The target is a glutaredoxin domain-containing protein from Lophotrochozoa, possibly a single domain of it: MASAIPFVDYKIKQRKVLLFSKTFSPESSMVKSILSQYSLSDKDYEIVEIEKRQDCVQIENYFQFLCLDDSRAVPQLFIDGHYIGGAKQINLLQKSGELKRILKEAHALD

The starting antibody Fv, numbered sequentially along each chain (H: heavy, L: light; target residues have no prefix): VH: QVQLVQSGAEVKKPGSSVKVSCKASGYTLADYAMHWVRQAPGQGLEWIGYILTLFDMIEYNQKFKDKATITADESTNTAYMELSSLRSEDTAVYYCARMYEYDDYWGQGTLVTVSS VL: DIQMTQSPSTLSASVGDRVTITCSASSSEGALHWYQQKPGKAPKLLIYTASNLQSGVPARFSGSGSGTEFTLTISSLQPDDFATYYCHQVTPNQYTFGQGTKVEVK

A model of the two together, with the target as the first chain:
């Protein structure tokens, strides 16, 4: 029996940079492109593709319970255990230079 | 509440053009992909394309790239689709839709009739 | 481009019947969704990513399959289920509908 809450909470703590994503999502694809510019190491950065998981709906419901941006949607980005945002917020942080600063503070960049 | 309201039915002559509007309420249109889908009478659904203004992306079904032009006006929260060089085969109901994962919202449809 | 083929094109059934609709894709790329459409109405999402039931959809609907072969099942057909059903395969830049399956009163 897979429980979505322990899984999500574990993944958020396990990696410095964690992206929840769906492979078919244009928004997720654009966020992956943004993050790829930073050449993050595989030890620090993980992408979790939720759409083919048996607990996909439960993960989406947990996002809604956490009151994340766009509630049940992807992408959802966590850095150093803190919620960063969905597609709109990530785009804003990239354009302002703040995403780079956050990644540096998390020691995901040199 | 998310709502998509489309412009009214149009009757057009072959060779002309038509512009269908889709006004979104309950959310910011620019933040989500807005799709266009058509359905000819008695036929199935065909995907035309989408616009995702957040990332300045527009994608078309190759079948429609020379037929359809998709735009959006963020100030009025409205998406548009213009069809050019209309032919009788373009007679269809045209839908706008926010097909964002499990959150599907569809407009009521706009009938475009092309007849001489 | 992805090609989608549904089978059958038309299906005659009675209330209480088990209904099975299949969808074949030319490529295993992307995710597969199922839509229901009634005359004069916009399509309604039933199942996303092959097997996940949309909120508010009755439990008699189920989806299965992977790769290029997918199935929509209605375990016990109800009067409200007479409609046309579409499979829909999605990648970031291709959104392909099957040709549809009309489920009619026998």
């Amino acid at each position: 029996m897979a429980s979505a809450i322990p899984f999500v909470d574990y993944k958020i703590k396990q990696r410095k940079v964690l992206l929840f994503s769906k492979t078919f999502s244009p928004e997720s694809s654009m966020v992956k492109s943004i993050l790829s510019q930073y050449s993050l190491s595989d030890k620090d950065y993980e992408i979790v593709e939720i759409e083919k998981r048996q607990d996909c709906v439960q993960i989406e419901n947990y996002f809604q319970f956490l009151c994340l941006d766009d509630s049940r949607a992807v992408p959802q980005l966590f850095i150093d255990g803190h919620y960063i945002g969905g597609a709109k917020q990530i785009n804003l942080l990239q354009k302002s230079g703040e995403l780079k600063r956050i990644l540096k503070e998390a020691h995901a960049l040199d | 509440q998310v709502q998509l309201v489309q412009s009214g039915a149009e009757v057009k002559k072959p060779g002309s053009s038509v512009k269908v509007s889709c006004k979104a309420s309950g959310y910011t249109l620019a933040d989500y992909a807005m799709h266009w889908v058509r359905q000819a009478p008695g036929q199935g659904l065909e995907w035309i394309g989408y616009i995702l203004t957040l990332f300045d992306m527009i994608e078309y079904n190759q079948k429609f790239k020379d037929k359809a032009t998709i735009t959006a006006d963020e100030s009025t929260n409205t998406a548009y689709m213009e069809l050019s060089s209309l032919r009788s085969e373009d007679t269809a109901v045209y839908y706008c839709a926010r097909m964002y994962e499990y959150d599907d919202y569809w407009g009521q449809g706009t009938l475009v009739t092309v007849s001489s | 481009d992805i090609q989608m083929t549904q089978s059958p094109s038309t299906l005659s059934a009675s209330v209480g019947d088990r209904v099975t609709i299949t969808c074949s894709a030319s490529s295993s790329e992307g995710a597969l969704h199922w839509y229901q459409q009634k005359p004069g109405k916009a399509p309604k999402l039933l199942i996303y990513t092959a097997s996940n039931l949309q909120s508010g959809v009755p439990a008699r609907f189920s989806g299965s399959g992977s790769g290029t072969e997918f199935t929509l099942t209605i375990s016990s057909l109800q009067p409200d289920d007479f409609a046309t059903y579409y499979c829909h395969q999605v990648t970031p830049n291709q959104y392909t509908f099957g040709q549809g399956t009309k489920v009619e009163v026998k």

All structures and outcomes here are computational predictions, and none has been checked by experiment.

## Candidate 1

The edits are H:Tyr32Arg in CDR-H1 and L:Thr49Tyr in CDR-L2. H:Tyr32 packs against and hydrogen-bonds to the target's Asp70, while L:Thr49 rests on Glu51. The pair is predicted to be strongly deleterious, so the starting design remains the current lead. No reliable pose emerges. Arginine might seem a natural partner for Asp70, but its effect cannot be separated from the added bulk near Glu51.

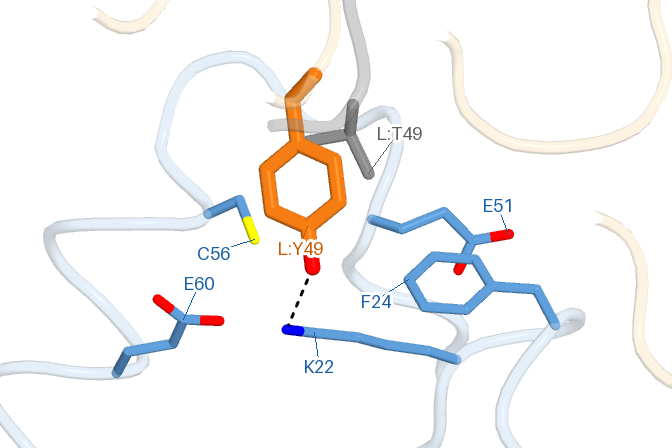
L:Thr49Tyr near Lys22, Phe24, Glu51 and Glu60, with the old side chain gray, the new one orange and target residues blue. These views use one predicted model apiece and draw its polar contacts as dashes; the discussion ignores those that don't recur across predictions.

## Candidate 2

L:Pro92Ser and L:Tyr95Gly both fall in CDR-L3. The proline packs against Phe24, and the tyrosine only grazes Phe24 and Pro26. The result is neutral in silico, and the current lead stays. L:Ser92 brushes Thr23 through Pro26 and Ser29, L:Gly95 makes no lasting contact, and some heavy-chain contacts are exchanged for others. The tyrosine ring therefore seems dispensable in this setting.

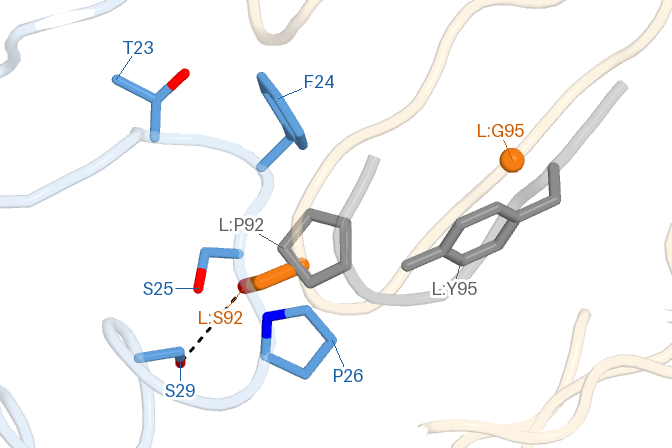
L:Pro92Ser and L:Tyr95Gly beside Thr23, Phe24, Ser25, Pro26 and Ser29.

## Candidate 3

H:Asp31Tyr replaces a salt-bridge partner of Lys88. H:Tyr100Val, in CDR-H3, replaces a ring that contacts Glu27 and Ala73 and hydrogen-bonds to the Val74 backbone. This candidate badly underperforms the current lead in silico. Its placement is uncertain, but losing the negative charge opposite Lys88 is one plausible cause.

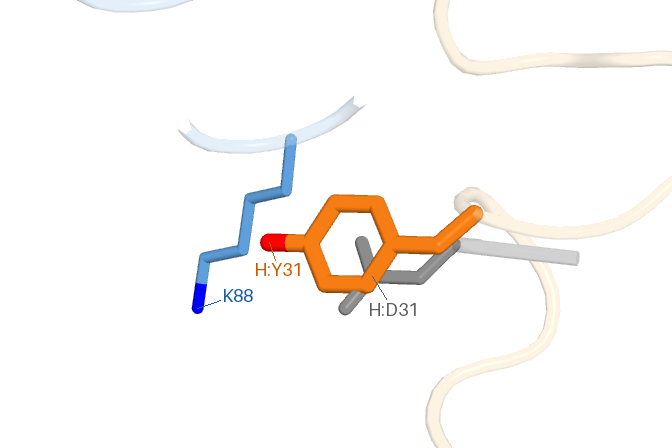
H:Asp31Tyr next to Lys88.

## Candidate 4

H:Phe55Tyr is paired with L:Thr91Trp. The CDR-H2 phenylalanine lies against Met30, Ala87 and Asn91, all in target helices, while the threonine just reaches Phe24. The predicted effect is strongly deleterious, with no dependable pose. A hydroxyl could be costly to bury beside Met30 and Ala87, or tryptophan could crowd CDR-L3.

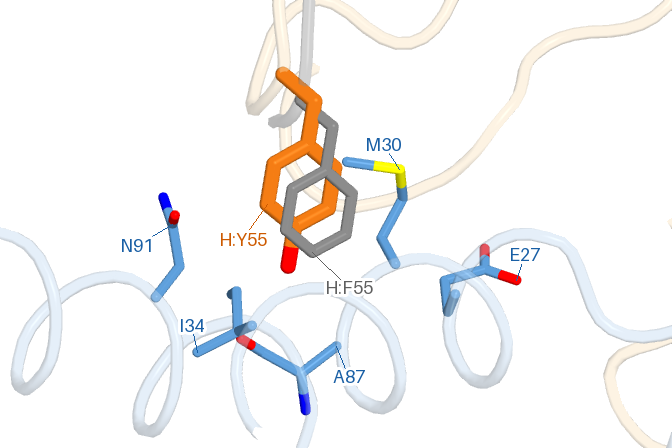
H:Phe55Tyr overlaid on the earlier design's pose, among Glu27, Met30, Ile34, Ala87 and Asn91.

## Candidate 5

H:Leu52Trp enlarges a residue that sits on Pro26 and Glu27, and L:Pro92Glu puts a charge where proline meets Phe24. Together they fall far below the current lead in silico. The complex cannot be placed with confidence. Crowding at the start of the Pro26 helix and an acid against an aromatic ring are both possible liabilities.

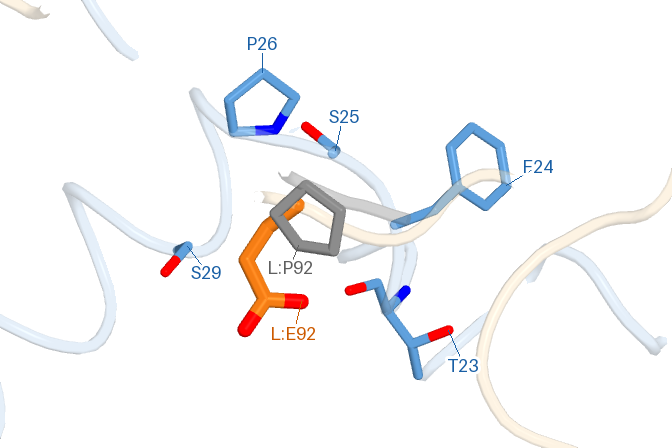
L:Pro92Glu beside Thr23, Phe24, Ser25, Pro26 and Ser29.

## Candidate 6

Here the edits are H:Ala33Leu and L:Leu32Asn. The alanine lightly touches Glu27, and the light-chain leucine has no stable target contact. The combination is predicted to be beneficial and becomes the current lead.

H:Leu33 packs on Pro26, while L:Asn32 stays out of contact. The pose shifts, bringing H:Phe55 against Glu27 and Lys88 and H:Met57 against Pro26. It also costs the H:Tyr32 hydrogen bond to Asp70 and the packing of H:Asp31 on Lys88 and H:Leu54 on Ala87. Covering the nonpolar proline ring with leucine may explain the gain, though L:Asn32 could contribute indirectly.

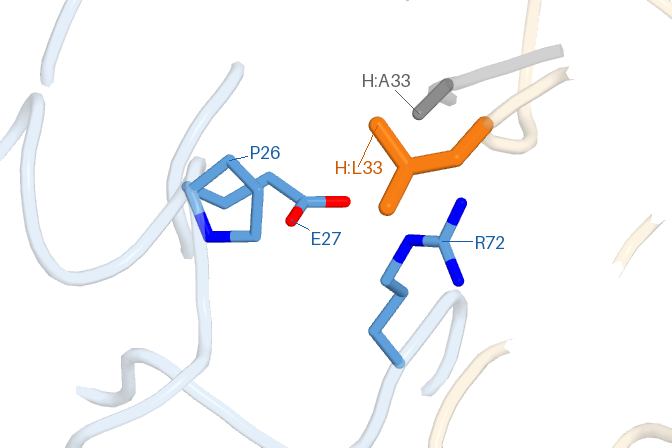
H:Ala33Leu with Pro26, Glu27 and Arg72.

## Candidate 7

H:Phe55Leu and L:Pro92Gly shrink two contact residues. In the current lead, H:Phe55 touches Glu27, Met30, Ala87 and Lys88, and L:Pro92 touches Phe24, Ser25 and Ser29. A large loss is predicted. H:Leu55 keeps the same partners, whereas L:Gly92 merely skims its stretch of the target. Thinner packing at either site, or a more flexible CDR-L3, could be responsible.

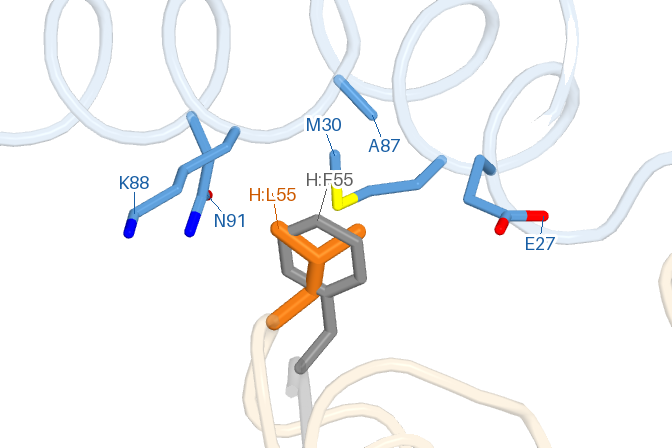
H:Phe55Leu among Glu27, Met30, Ala87, Lys88 and Asn91.

## Candidate 8

This candidate combines H:Tyr100Ser with L:Pro92Thr. Since the pose shift, H:Tyr100 packs against Phe24, Ser25 and Arg72 and hydrogen-bonds to Ser25, so it shares Phe24 and Ser25 with L:Pro92. The pair outperforms the current lead by a wide margin in silico and takes its place.

H:Ser100 has no persistent contact, but L:Thr92 packs on Phe24 and Pro26 and forms a backbone-to-backbone hydrogen bond with Phe24. H:Asp31 regains its packing on Lys88. H:Leu54 returns to Ala87 and gains a backbone hydrogen bond to Asn91, while H:Phe55 leaves Glu27 and Lys88.

Threonine has the backbone NH that proline lacks, and removing the tyrosine may let the target loop settle against it. Serine at L:92 also has that NH yet made no such bond in candidate 2, so the side chain or its surroundings probably matter too. Neither edit can take sole credit.

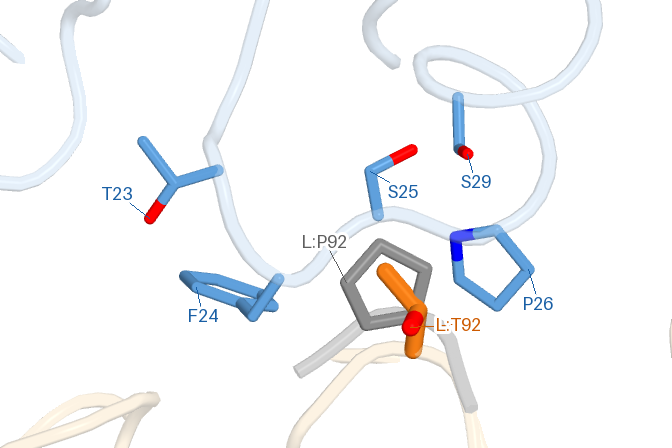
L:Pro92Thr against Thr23, Phe24, Ser25, Pro26 and Ser29.

## Candidate 9

H:Leu54Asn comes with L:Asn52Ser. The leucine packs against Ala87, Lys88 and Asn91, while the CDR-L2 asparagine only brushes Val57. These edits are predicted to be deleterious and are dropped. H:Asn54 keeps the backbone hydrogen bond to Asn91 but loses the packing, and L:Ser52 drifts out of contact. That suggests the hydrogen bond alone is not enough on this helix.

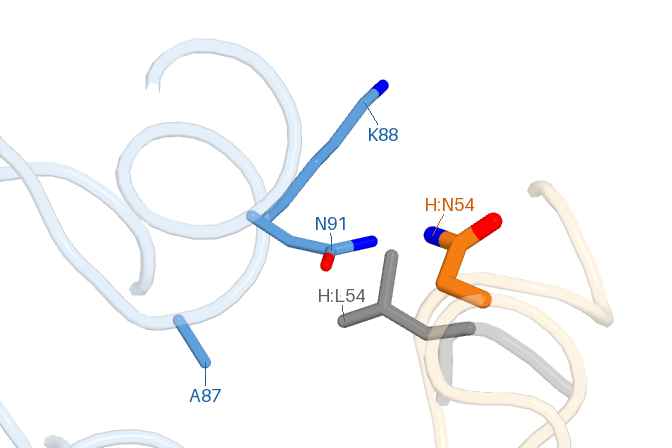
H:Leu54Asn facing Ala87, Lys88 and Asn91.

## Candidate 10

L:Thr91Ser and L:Thr92Lys alter neighbors in CDR-L3. The first threonine grazes Phe24, and the second holds the backbone bond to Phe24 and packs on it and Pro26. In silico, the candidate underperforms the current lead. L:Ser91 keeps the same faint contact, but L:Lys92 loses both the bond and the close packing. A long, charged side chain probably fits this loop less well than compact threonine.

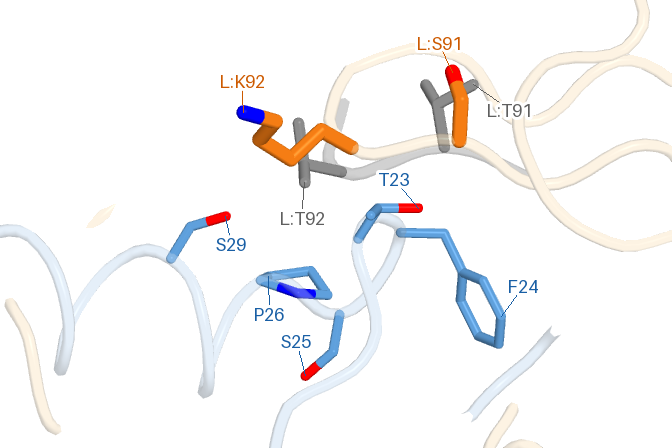
L:Thr92Lys and L:Thr91Ser beside Thr23, Phe24, Ser25, Pro26 and Ser29.

## Candidate 11

H:Asp31Gly and H:Leu54Tyr change two partners of Lys88: the aspartate that forms the salt bridge and the leucine that also covers Ala87 and Asn91. The prediction is strongly deleterious. H:Gly31 makes no stable contact. H:Tyr54 packs on Lys88 and hydrogen-bonds to its backbone but gives up Ala87 and Asn91, and H:Tyr102 loses its packing on Arg72. The new bond apparently cannot make up for these losses.

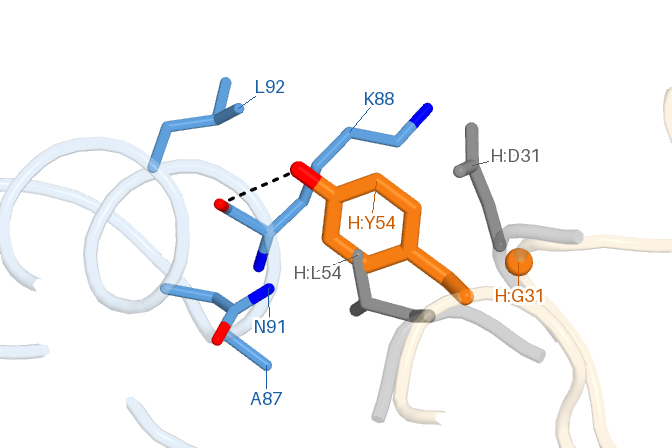
H:Leu54Tyr and H:Asp31Gly around Ala87, Lys88, Asn91 and Leu92.

## Candidate 12

The edits are H:Met57Leu, at a contact with Met30, and H:Tyr102Phe in CDR-H3. The tyrosine hydrogen-bonds to Lys22 and Glu60 and packs against Glu60, Arg72 and Ala73. This candidate outperforms the current lead in silico, and both edits carry forward.

H:Leu57 still meets Met30. H:Phe102 retains Glu60 and Arg72 without the hydrogen bonds, and H:Tyr32 picks up packing on Asp70. The hydroxyl's bonds may not have repaid the cost of stripping away its water, or the less flexible leucine may suit Met30 better. The contacts do not settle which.

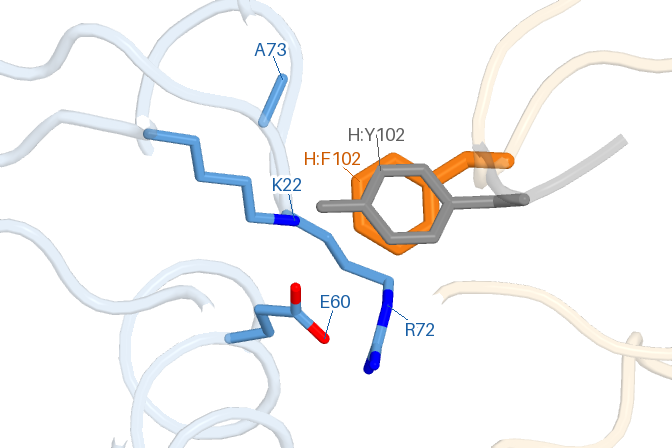
H:Tyr102Phe among Lys22, Glu60, Arg72 and Ala73.

## Candidate 13

H:Leu54Val shortens the side chain on Ala87, Lys88 and Asn91, and L:Thr91Phe adds a ring where threonine only just meets Phe24. The pair is predicted to be markedly deleterious. L:Phe91 does pack on Phe24, but H:Val54 retains only the backbone bond to Asn91. Valine is hydrophobic but seems to lack leucine's reach, although the new ring could also be a burden.

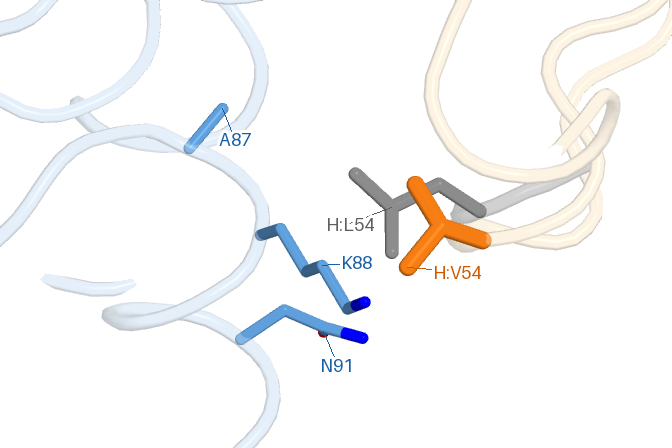
H:Leu54Val facing Ala87, Lys88 and Asn91.

## Candidate 14

H:Leu54Arg and L:Thr91Val change the same two sites, one packed on the Ala87 helix and the other at the edge of Phe24. The candidate trails the current lead by a long way in silico and yields no trustworthy pose. Repulsion between arginine and Lys88 is plausible, but the valine's share is unknown.

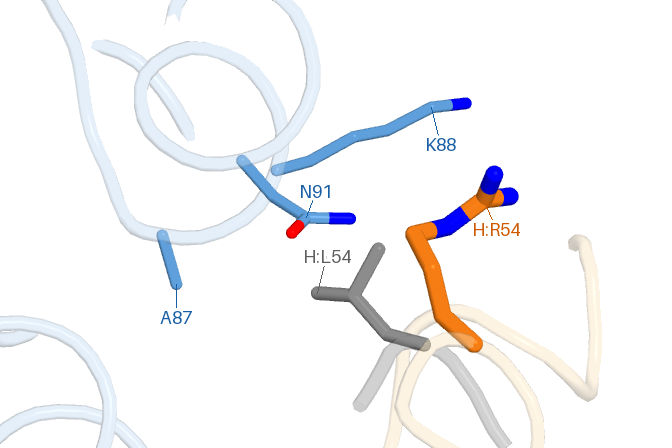
H:Leu54Arg overlaid on the earlier design's pose, beside Ala87, Lys88 and Asn91.

## Candidate 15

H:Leu33Phe enlarges the residue on Pro26, and L:Gly30Glu adds an acid at a CDR-L1 position that skims Phe24. The predicted effect is strongly deleterious, and the pose is unresolved. The space at Pro26 may admit leucine but not a rigid ring, or CDR-L1 may need its glycine.

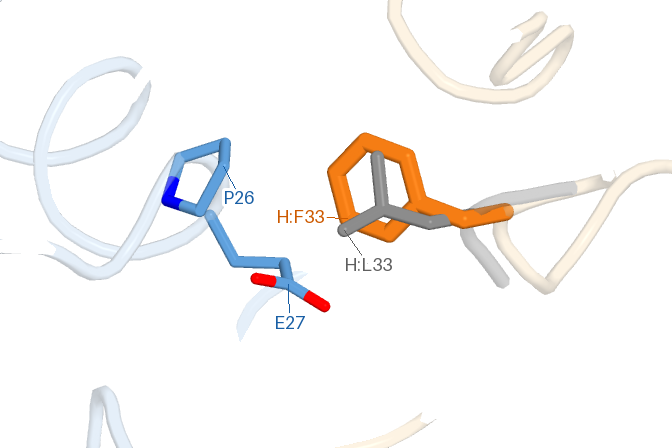
H:Leu33Phe next to Pro26 and Glu27.

## What the predictions favor

The best design overall is candidate 12, which far outperforms the start in silico and has a confidently modelled interface. It carries H:Ala33Leu, H:Met57Leu, H:Tyr100Ser, H:Tyr102Phe, L:Leu32Asn and L:Pro92Thr.

Its sequence is: VH: QVQLVQSGAEVKKPGSSVKVSCKASGYTLADYLMHWVRQAPGQGLEWIGYILTLFDLIEYNQKFKDKATITADESTNTAYMELSSLRSEDTAVYYCARMSEFDDYWGQGTLVTVSS VL: DIQMTQSPSTLSASVGDRVTITCSASSSEGANHWYQQKPGKAPKLLIYTASNLQSGVPARFSGSGSGTEFTLTISSLQPDDFATYYCHQVTTNQYTFGQGTKVEVK

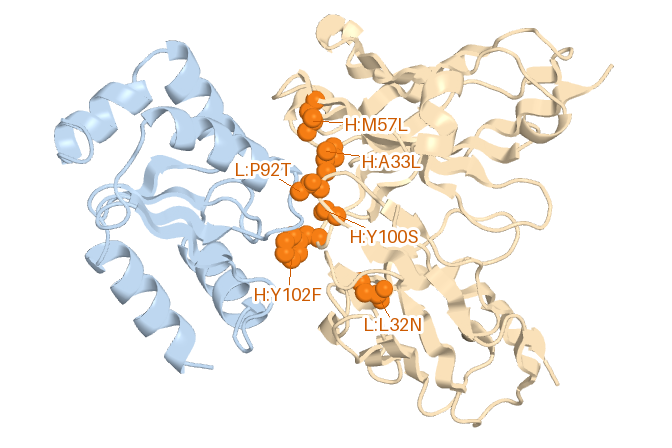
The final complex, with the target pale blue, the binder pale orange and side chains that differ from the start as orange spheres.

Every edit was made in a pair, so these preferences are inferences. Around Phe24 and Pro26, the predictions favor compact packing: threonine at L:92 with its backbone bond to Phe24, and leucine at H:33 joining H:Tyr50 on Pro26. L:Ala31 and H:Glu101 also flank Phe24. A small serine at H:100 fares well alongside L:Thr92.

The helical surface of Met30, Ala87, Lys88 and Asn91 appears to want well-fitted nonpolar side chains, namely leucine at H:54, phenylalanine at H:55 and leucine at H:57. Acids at H:31 and H:101 supply salt bridges to Lys88 and Lys22. Aromatic rings at H:32 and H:102 lie against Asp70 and against Glu60 and Arg72, with no need for a hydroxyl at H:102.

The predictions argue against replacing H:Leu54, H:Phe55 or H:Asp31, placing a charge or glycine at L:92, or forcing large rings into H:33, H:52 or L:91. An added hydrogen bond or aromatic contact does not appear to pay when existing packing is lost with it.